Client: A lysine on a helix of Arabidopsis thaliana DJ-1 homolog C (DJ1C) sits at the center of my antibody Fv's site.

The target is: KKVLVPIGYGTEEIEAVVLVDVLRRAGADVTVASVEQKLEVEGSSGTRLLADVLISKCADQVYDLVALPGGMPGAVRLRDCEILEKIMKRQAEDKRLYGAISMAPAITLLPWGLLTRKRTTGHPAFFGKLPTFWAVKTNIQISGELTTSRGPGTSFQFALSLAEQLF

The starting Fv is: VH: EVQLVQSGAEVKKPGASVKVSCKASGYTFTSYYIHWVRQAPGQGLEWIGGINPSGGYTWYRRKFQGRVTMTADTSTSTVYMELSSLRSEDTAVYYCAREPYYFSGWDYWGQGTLVTVSS VL: DVQVTQSPSSLSASVGDRVTITCRSSQSLLYSSGKTYLSWYLHKPGKAPQLLIYEVSNRFSGVPDRFSGSGSGTDFTLTISSLQPEDFATYYCQQSYSTPYTFGQGTKVEIK

Here is the predicted structure of the unmutated complex.
């Protein structure tokens, strides 16, 4: 099973590292891709993360799961990456799994139009930006191919839910 | 001095496989991507795929997915490209090329390896 | 897939001439960082390709200043201000914005 976890400047380290660690321990082939112009990326709390590749190398690959960590400005950096937007739209169009935690549902997925008619949850500070009828306050929310979660404190639950869906 | 030295020319029959080597020297092998590009007779340059030798992560052009495998041996600073189920259309000169992490130009290329596929 | 198309396919020129080669991309090569991922290579028969220009306008180390690159977004130009005998080659533009990475079809420069 191939998994993409994109990261950028200001990505939430707990959310990113837990995703990668849990999914790799479950047996997934996880690629960490930087949306920046270098492999070393500083997270939201100053931790330096080393990606496996730049996102440009991922553009024409097929992933069984794409999982987005949150963080500020991390979620904005992911939102602004046109290559990642195309990957995610293709993921959703092909009904392959994708996930977003914390700020990523509201900041990253919503502008891409990927929350249409999907029950979603997200970071409490950004919950009001989600479509009112579809927003829910659960720790994990699965809506078809989309899984969403709230923040660093739900990172293990989020990653384990994705692992269960992959295998 | 940065060098990429490739293995010698190969003649293969349809259906066989070929494995081309690219030995790097003069730089830190695990700090640069390696790409493979081919040029068929009378044709332009065609990108096949690439590898990050740090960790062995690969990405292949879709038309080669399932027929190409790229590997890196950090102990010998060598990248390999194996292309299977060869066809006459695979006759080409195959090049390896280095891409720095810090700019997008492919700055050093191997000398090329001619692979001929004929019945 | 991002395609790049060169014009002309071939040209003949004399030593000392100004030569211009164009490259057009099917989409913008401008990344959110502000960088634009277009490169130019020189390729002589029997030799490995050689990097001339990266990121539109940056000359690679050792490339003579008669070579210059310009352009933005989707339209790019390689200029040789005064053609020299060693400049006989096929020239390729290449996008490295996203995979699959693609080259133009090439422009063969021949001396009259």
């Amino acid at each position: 099973k191939k998994v993409l976890v994109p990261i950028g400047y200001g990505t939430e380290e707990i959310e990113a590292v837990v995703l990668v660690d849990v999914l790799r321990r479950a047996g997934a082939d996880v690629t960490v891709a930087s949306v920046e112009q270098k492999l070393e990326v500083e997270g939201s709390s100053g931790t330096r993360l080393l990606a496996d590749v730049l996102i440009s190398k991922c553009a024409d690959q097929v992933y069984d799961l794409v999982a987005l960590p949150g963080g500020m400005p991390g979620a904005v950096r992911l939102r602004d990456c046109e290559i990642l937007e195309k990957i995610m739209k293709r993921q959703a169009e092909d009904k392959r799994l994708y996930g977003a935690i914390s700020m990523a549902p509201a900041i990253t997925l919503l502008p891409w139009g990927l929350l249409t008619r999907k029950r979603t949850t997200g970071h409490p500070a950004f919950f009001g930006k989600l479509p009112t009828f579809w927003a829910v306050k659960t720790n994990i929310q699965i809506s078809g191919e989309l899984t969403t979660s709230r923040g660093p404190g739900t990172s293990f639950q989020f990653a384990l839910s994705l692992a269960e869906q992959l295998f | 001095e940065v060098q990429l030295v490739q293995s010698g020319a190969e003649v293969k029959k349809p259906g066989a496989s070929v494995k081309v080597s690219c030995k790097a020297s003069g730089y830190t092998f695990t700090s640069y991507y390696i790409h493979w590009v081919r040029q068929a007779p009378g044709q332009g340059l065609e990108w096949i795929g690439g590898i990050n030798p740090s960790g062995g992560y690969t990405w292949y052009r879709r038309k080669f997915q399932g027929r190409v495998t790229m590997t890196a041996d950090t102990s010998t600073s060598t990248v390999y490209m194996e292309l299977s189920s060869l066809r006459s259309e695979d006759t080409a000169v195959y090049y390896c090329a280095r891409e720095p992490y810090y700019f997008s130009g492919w700055d050093y290329w191997g000398q090329g390896t001619l692979v001929t596929v004929s019945s | 897939d991002v395609q790049v198309t060169q014009s002309p396919s071939s040209l003949s020129a004399s030593v000392g001439d100004r030569v211009t080669i164009t490259c057009r991309s099917s989409q913008s090569l401008l990344y959110s960082s502000g960088k634009t991922y277009l490169s130019w290579y020189l390729h002589k028969p029997g030799k490995a390709p050689q990097l001339l220009i990266y990121e539109v306008s940056n000359r690679f180390s050792g490339v003579p200043d008669r070579f210059s690159g310009s352009g933005s977004g989707t339209d790019f130009t390689l200029t040789i201000s005064s053609l020299q005998p060693e400049d006989f080659a096929t020239y390729y533009c290449q996008q490295s914005y996203s995979t699959p990475y693609t080259f133009g079809q090439g422009t063969k420069v021949e001396i009259k």

Consultant: That is Lys57, which forms a salt bridge with H:Glu99 amid the rings of H:Tyr33, H:Trp59 and L:Tyr101. H: and L: mark the binder's heavy and light chains, each numbered sequentially; target residues have no prefix. All structures and binding effects here are computed, not measured, and may be mistaken.

Client: Is combining H:p.Tyr101Phe, L:p.Tyr31Glu, L:p.Ser32Tyr, L:p.Tyr37Arg and L:p.Thr99Lys likely to harm binding?

Consultant: Yes, the predicted harm is large. Beforehand, L:Thr99 hydrogen-bonds to Ser56, Lys57, Ala59 and Asp60, both light-chain tyrosines contact Gln37, and H:Tyr101 rests against Leu39. The mutant cannot be placed reliably. The new charges may disrupt that network, but no single substitution can be blamed.

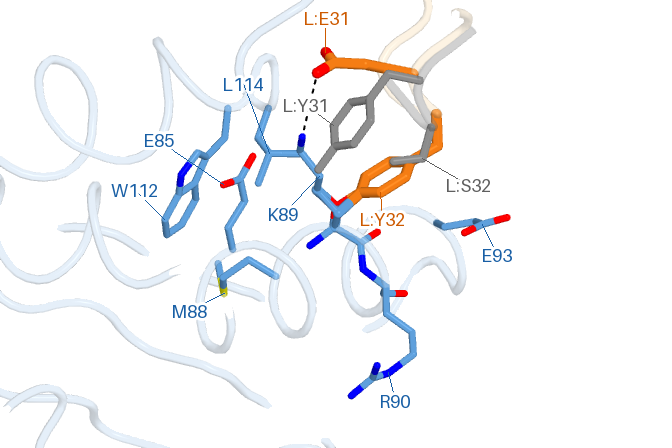
L:p.Ser32Tyr and L:p.Tyr31Glu, with the old binder laid onto the new pose, show old side chains in gray, new in orange, and target residues including Glu85 and Lys89 in blue. Throughout, dashed lines are the polar contacts of just the one model drawn; the description keeps to bonds found in a majority of the models.

Client: What do H:p.Phe103Leu, H:p.Gly105Tyr and H:p.Trp106Phe do to affinity?

Consultant: They sharply reduce predicted affinity. None of the original CDR-H3 residues touches the target steadily, and the mutant's pose is uncertain, so contacts cannot explain this. Replacing glycine with a bulky ring might distort the loop.

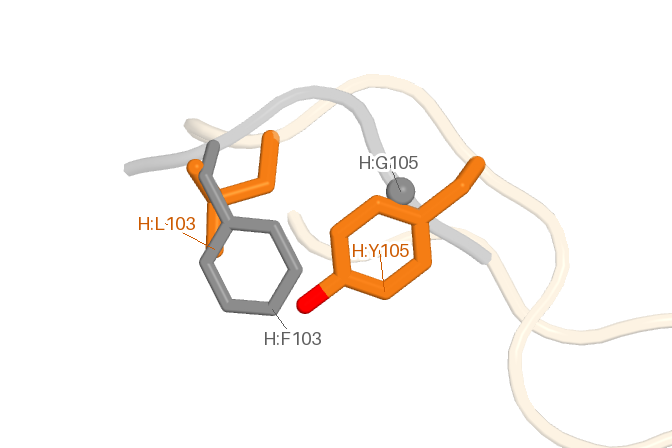
H:p.Phe103Leu and H:p.Gly105Tyr appear with no target residue close enough to draw.

Client: Do H:p.Trp59Phe, H:p.Phe103Asp, L:p.Ser32Lys, L:p.Ser96Tyr and L:p.Ser98Glu strengthen the binder's hold?

Consultant: Yes, predicted binding strengthens greatly, making this the running best. L:Glu98 keeps serine's contact with Ile83 and adds Ala59 and a salt bridge to Lys86. L:Lys32 reaches Val35, Asp80, Cys81 and the Arg77 backbone, despite that arginine's like charge; serine only grazed Asp80. H:Phe59 covers Val53 and Lys57 as tryptophan did, H:Asp103 brushes Leu54, and L:Tyr96 makes no lasting contact. The salt bridge plausibly helps, but the credit belongs to the group.

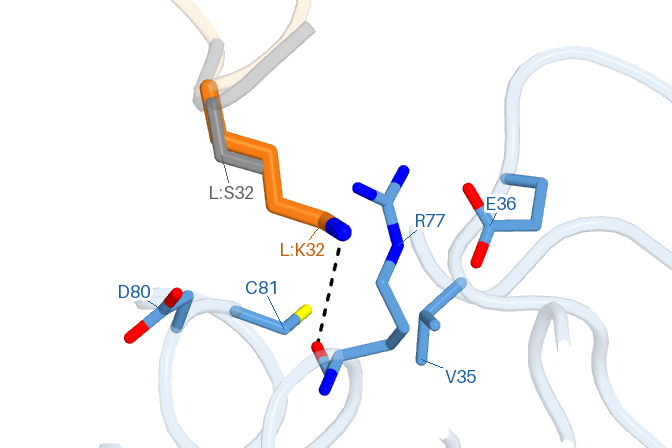
L:p.Ser32Lys is shown with Val35, Arg77, Asp80 and Cys81.

Client: Do H:p.Phe59His and L:p.Glu98Leu undermine what the running best does well?

Consultant: Yes, they are predicted to undermine it severely, and no dependable pose emerges. Leucine cannot pair with Lys86, and the more polar histidine may suit Val53 and the Lys57 stalk less than phenylalanine does. Either could be responsible.

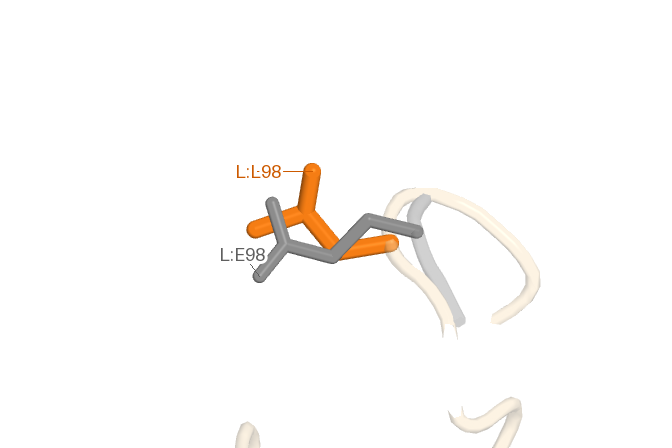
L:p.Glu98Leu is shown with the old binder laid onto the new pose and no target residue within drawing range.

Client: Is the mutant with H:p.Gly55Ser and L:p.Lys32Thr a stronger or weaker binder than the running best?

Consultant: Stronger, by prediction, so both carry forward. L:Thr32 trades lysine's contacts for a hydrogen bond to the Asp80 backbone and packing against Glu82, perhaps also relieving repulsion from Arg77. H:Ser55 just reaches Asp52, where glycine had no steady contact. Elsewhere, H:Tyr102 and H:Asp103 engage Gln37, while H:Arg62 loses its bonds to Asp60.

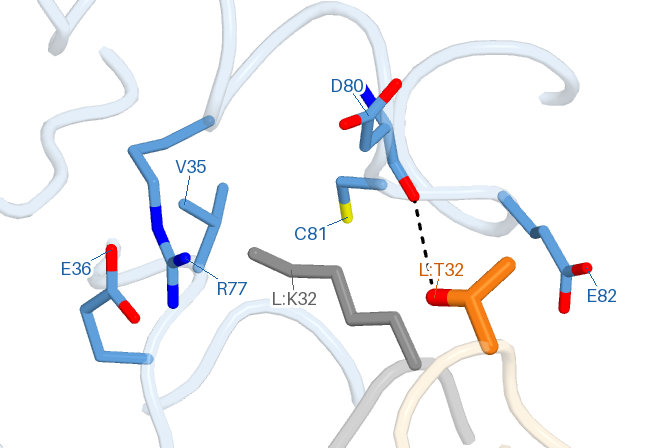
L:p.Lys32Thr is shown with Arg77, Asp80 and Glu82.

Client: Are L:p.Thr32Ser and L:p.Glu55Tyr likely to be harmful?

Consultant: Yes, weaker binding is expected. L:Ser32 merely grazes Asp80, lacking threonine's hydrogen bond and Glu82 packing, and L:Tyr55 gains only a faint touch on Gln37. H:Tyr57 also lets go of Thr31 and Asp52, so the cost may be spread across the interface.

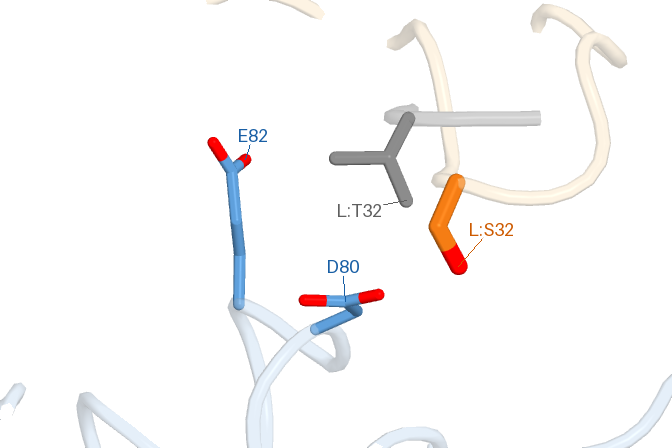
L:p.Thr32Ser is shown with Asp80 and Glu82.

Client: What does L:p.Gln27Glu do to affinity?

Consultant: It leaves predicted affinity about the same and is not kept. A hydrogen bond to Lys86 becomes a salt bridge, while L:Tyr97 loses its bond to Glu82. With L:Glu98 already pairing with Lys86, a second acid may add little.

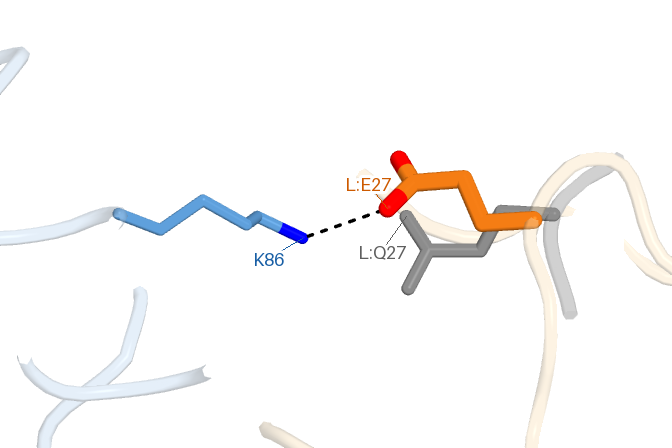
L:p.Gln27Glu is shown with Lys86.

Client: Do H:p.Asp103Glu and L:p.Thr32Ser tighten the hold?

Consultant: No, modelled binding gets weaker. H:Asp103 bonds to Gln37, Ser56 and Lys57. Glutamate keeps the latter two but leaves Gln37 for Leu54, suggesting that the shorter acid fits better. However, L:Ser32 also loses threonine's contacts, so the blame cannot be divided.

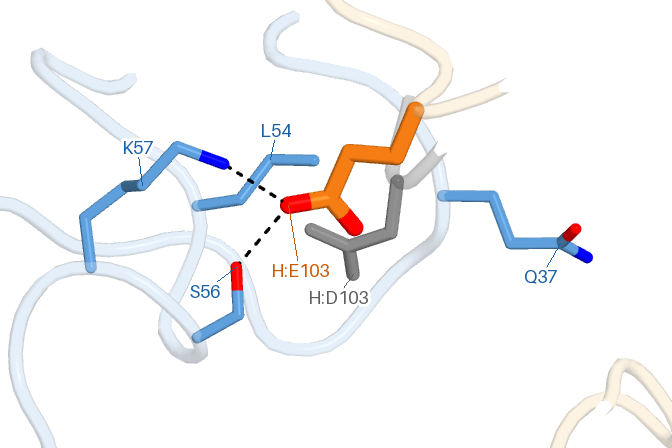
H:p.Asp103Glu is shown with Gln37, Leu54, Ser56 and Lys57.

Client: Do H:p.Ser104Ala and L:p.Thr32Ser undermine the running best?

Consultant: No, the mutant is predicted to keep pace, without replacing it. Neither residue at H:104 contacts the target steadily. Here L:Ser32 hydrogen-bonds to Glu82 through backbone and side chain, which may make up for the lost Asp80 bond.

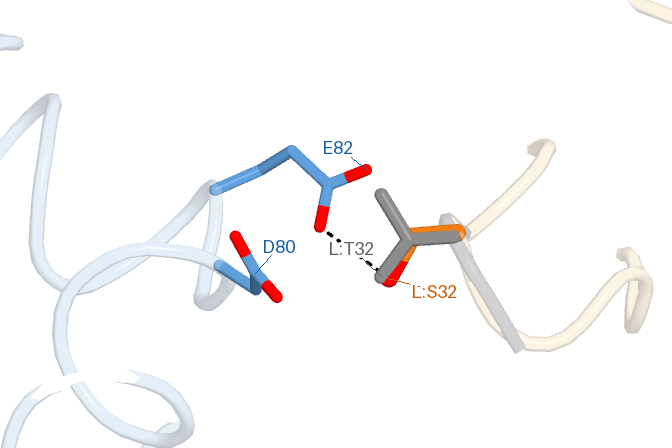
L:p.Thr32Ser appears beside Asp80 and Glu82.

Client: Is the mutant with H:p.Arg61Asn, L:p.Tyr31Arg and L:p.Thr32Ser stronger or weaker?

Consultant: Neither; it is computed to be about on par, and the running best stands. H:Asn61 drops a marginal Asp60 contact. L:Arg31 replaces tyrosine's packing against Ile83 with glancing contacts, while L:Ser32 keeps the Asp80 bond and bonds to Glu82. Small gains and losses may cancel.

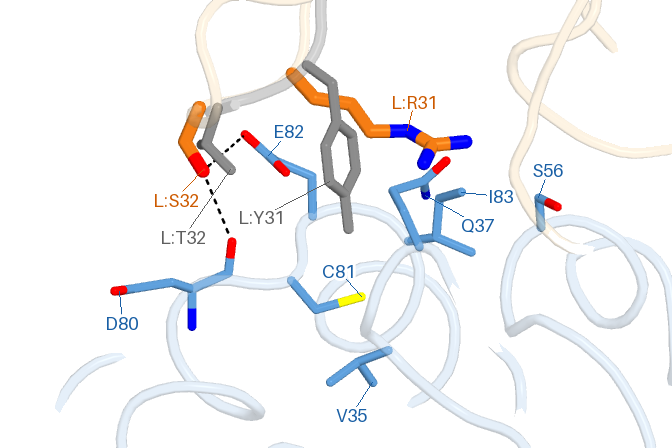
L:p.Tyr31Arg and L:p.Thr32Ser are shown with Gln37, Asp80, Glu82 and Ile83.

Client: Is L:p.Tyr31Arg alone likely to be harmful?

Consultant: No, it is predicted to be slightly beneficial, and this becomes the running best. Arginine gives up the Ile83 packing and only skims Gln37, Ser56, Glu82 and Ile83. Glu82 gains a bond from the L:Thr32 backbone and loses one from L:Tyr97. These contacts do not clearly explain the gain, though a positive charge may suit the acidic surface around Glu82.

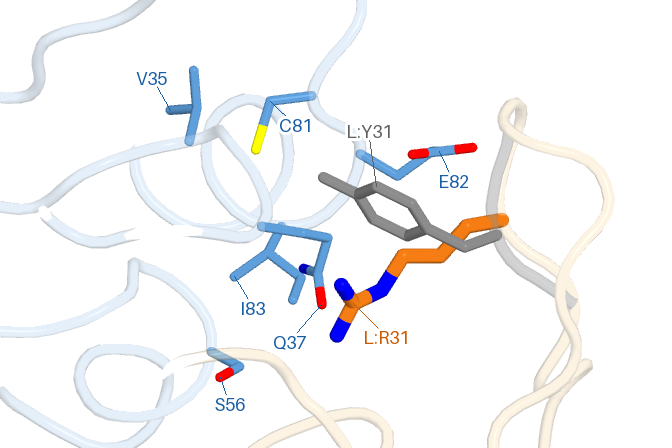
L:p.Tyr31Arg is shown with Gln37, Ser56, Glu82 and Ile83.

Client: What happens to affinity with H:p.Arg62Gln, H:p.Trp106Phe and L:p.Thr32Ser?

Consultant: Predicted affinity falls slightly. H:62 still grazes Asp60, H:106 still has no steady contact, and serine keeps threonine's bonds to Glu82. The contacts offer no explanation.

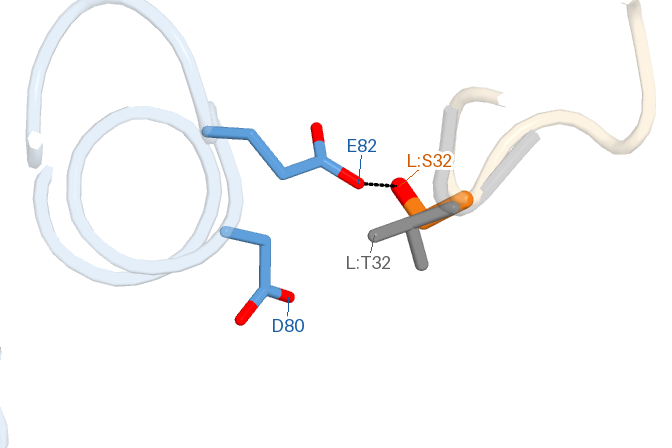
L:p.Thr32Ser is drawn with Asp80 and Glu82.

Client: Do L:p.Arg31Tyr, L:p.Thr32Ser and L:p.Thr99Ile strengthen binding?

Consultant: No, it is expected to weaken. L:Ile99 keeps the backbone bond to Ser56 and lies against Lys57, Ala59 and Gln61, but lacks the hydroxyl behind threonine's other hydrogen bonds. That loss plausibly matters, although L:Ser32 also loses the Glu82 bonds, and L:Tyr31, despite renewed packing, reverses a small gain.

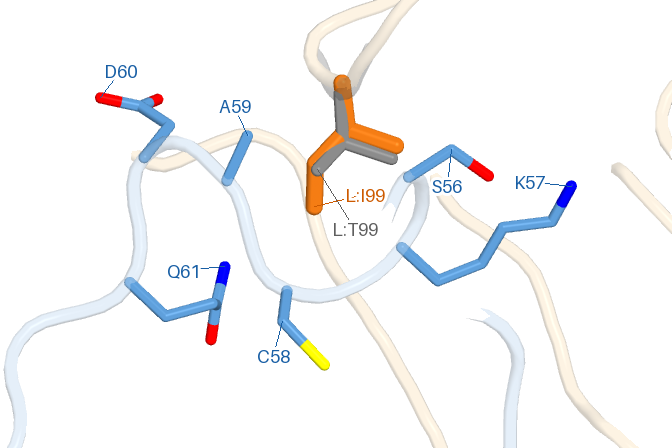
L:p.Thr99Ile is shown with the stretch from Ser56 to Gln61.

Client: Do L:p.Arg31Tyr and L:p.Thr32Gly undermine the running best?

Consultant: Yes, slightly, according to the prediction. Tyrosine bonds to the Val35 backbone and nestles against Ile55, Cys81 and Ile83, while glycine loses threonine's Glu82 bonds. Undoing the arginine could account for the dip, so glycine's own cost is unclear.

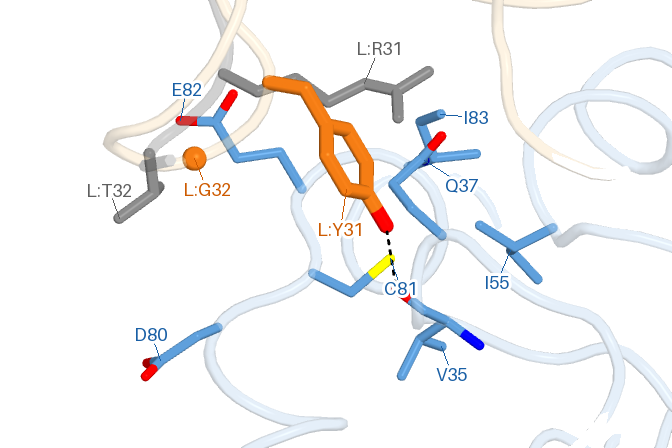
L:p.Arg31Tyr and L:p.Thr32Gly are shown with Val35, Ile55, Cys81, Glu82 and Ile83.

Client: Which design comes out best overall?

Consultant: The one carrying H:p.Gly55Ser, H:p.Trp59Phe, H:p.Phe103Asp, L:p.Tyr31Arg, L:p.Ser32Thr, L:p.Ser96Tyr and L:p.Ser98Glu. It is predicted to bind far better than the start, with a confidently modelled interface.

Its sequence is: VH: EVQLVQSGAEVKKPGASVKVSCKASGYTFTSYYIHWVRQAPGQGLEWIGGINPSSGYTFYRRKFQGRVTMTADTSTSTVYMELSSLRSEDTAVYYCAREPYYDSGWDYWGQGTLVTVSS VL: DVQVTQSPSSLSASVGDRVTITCRSSQSLLRTSGKTYLSWYLHKPGKAPQLLIYEVSNRFSGVPDRFSGSGSGTDFTLTISSLQPEDFATYYCQQYYETPYTFGQGTKVEIK

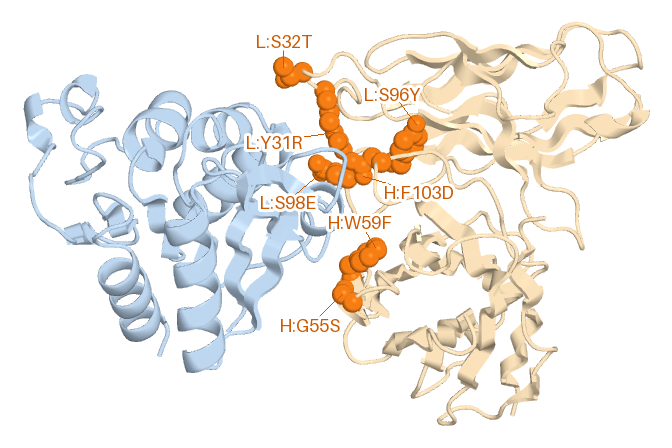
The whole final complex shows the target in pale blue, the binder in pale orange, and side chains differing from the start as orange spheres.

Client: So what does this target want from a binder?

Consultant: The predictions favor surrounding Lys57 with acids at H:99 and H:103 for its charge, and aromatic rings at H:33, H:59 and L:101 for its hydrocarbon stalk. Aspartate at H:103 also links Gln37 and Ser56, while threonine at L:99 offers a hydroxyl to the neighboring target backbone. Along Asp80 to Lys86, they favor glutamate at L:98, a small hydroxyl side chain at L:32, where threonine holds its contacts more consistently than serine, and, modestly, arginine at L:31.

They lean against hydrophobic replacements at L:98 or L:99, lysine at L:99, histidine at H:59, a longer acid at H:103 and bulk at H:105, though each warning rests on combined substitutions. A second acid facing Lys86 brings no predicted gain.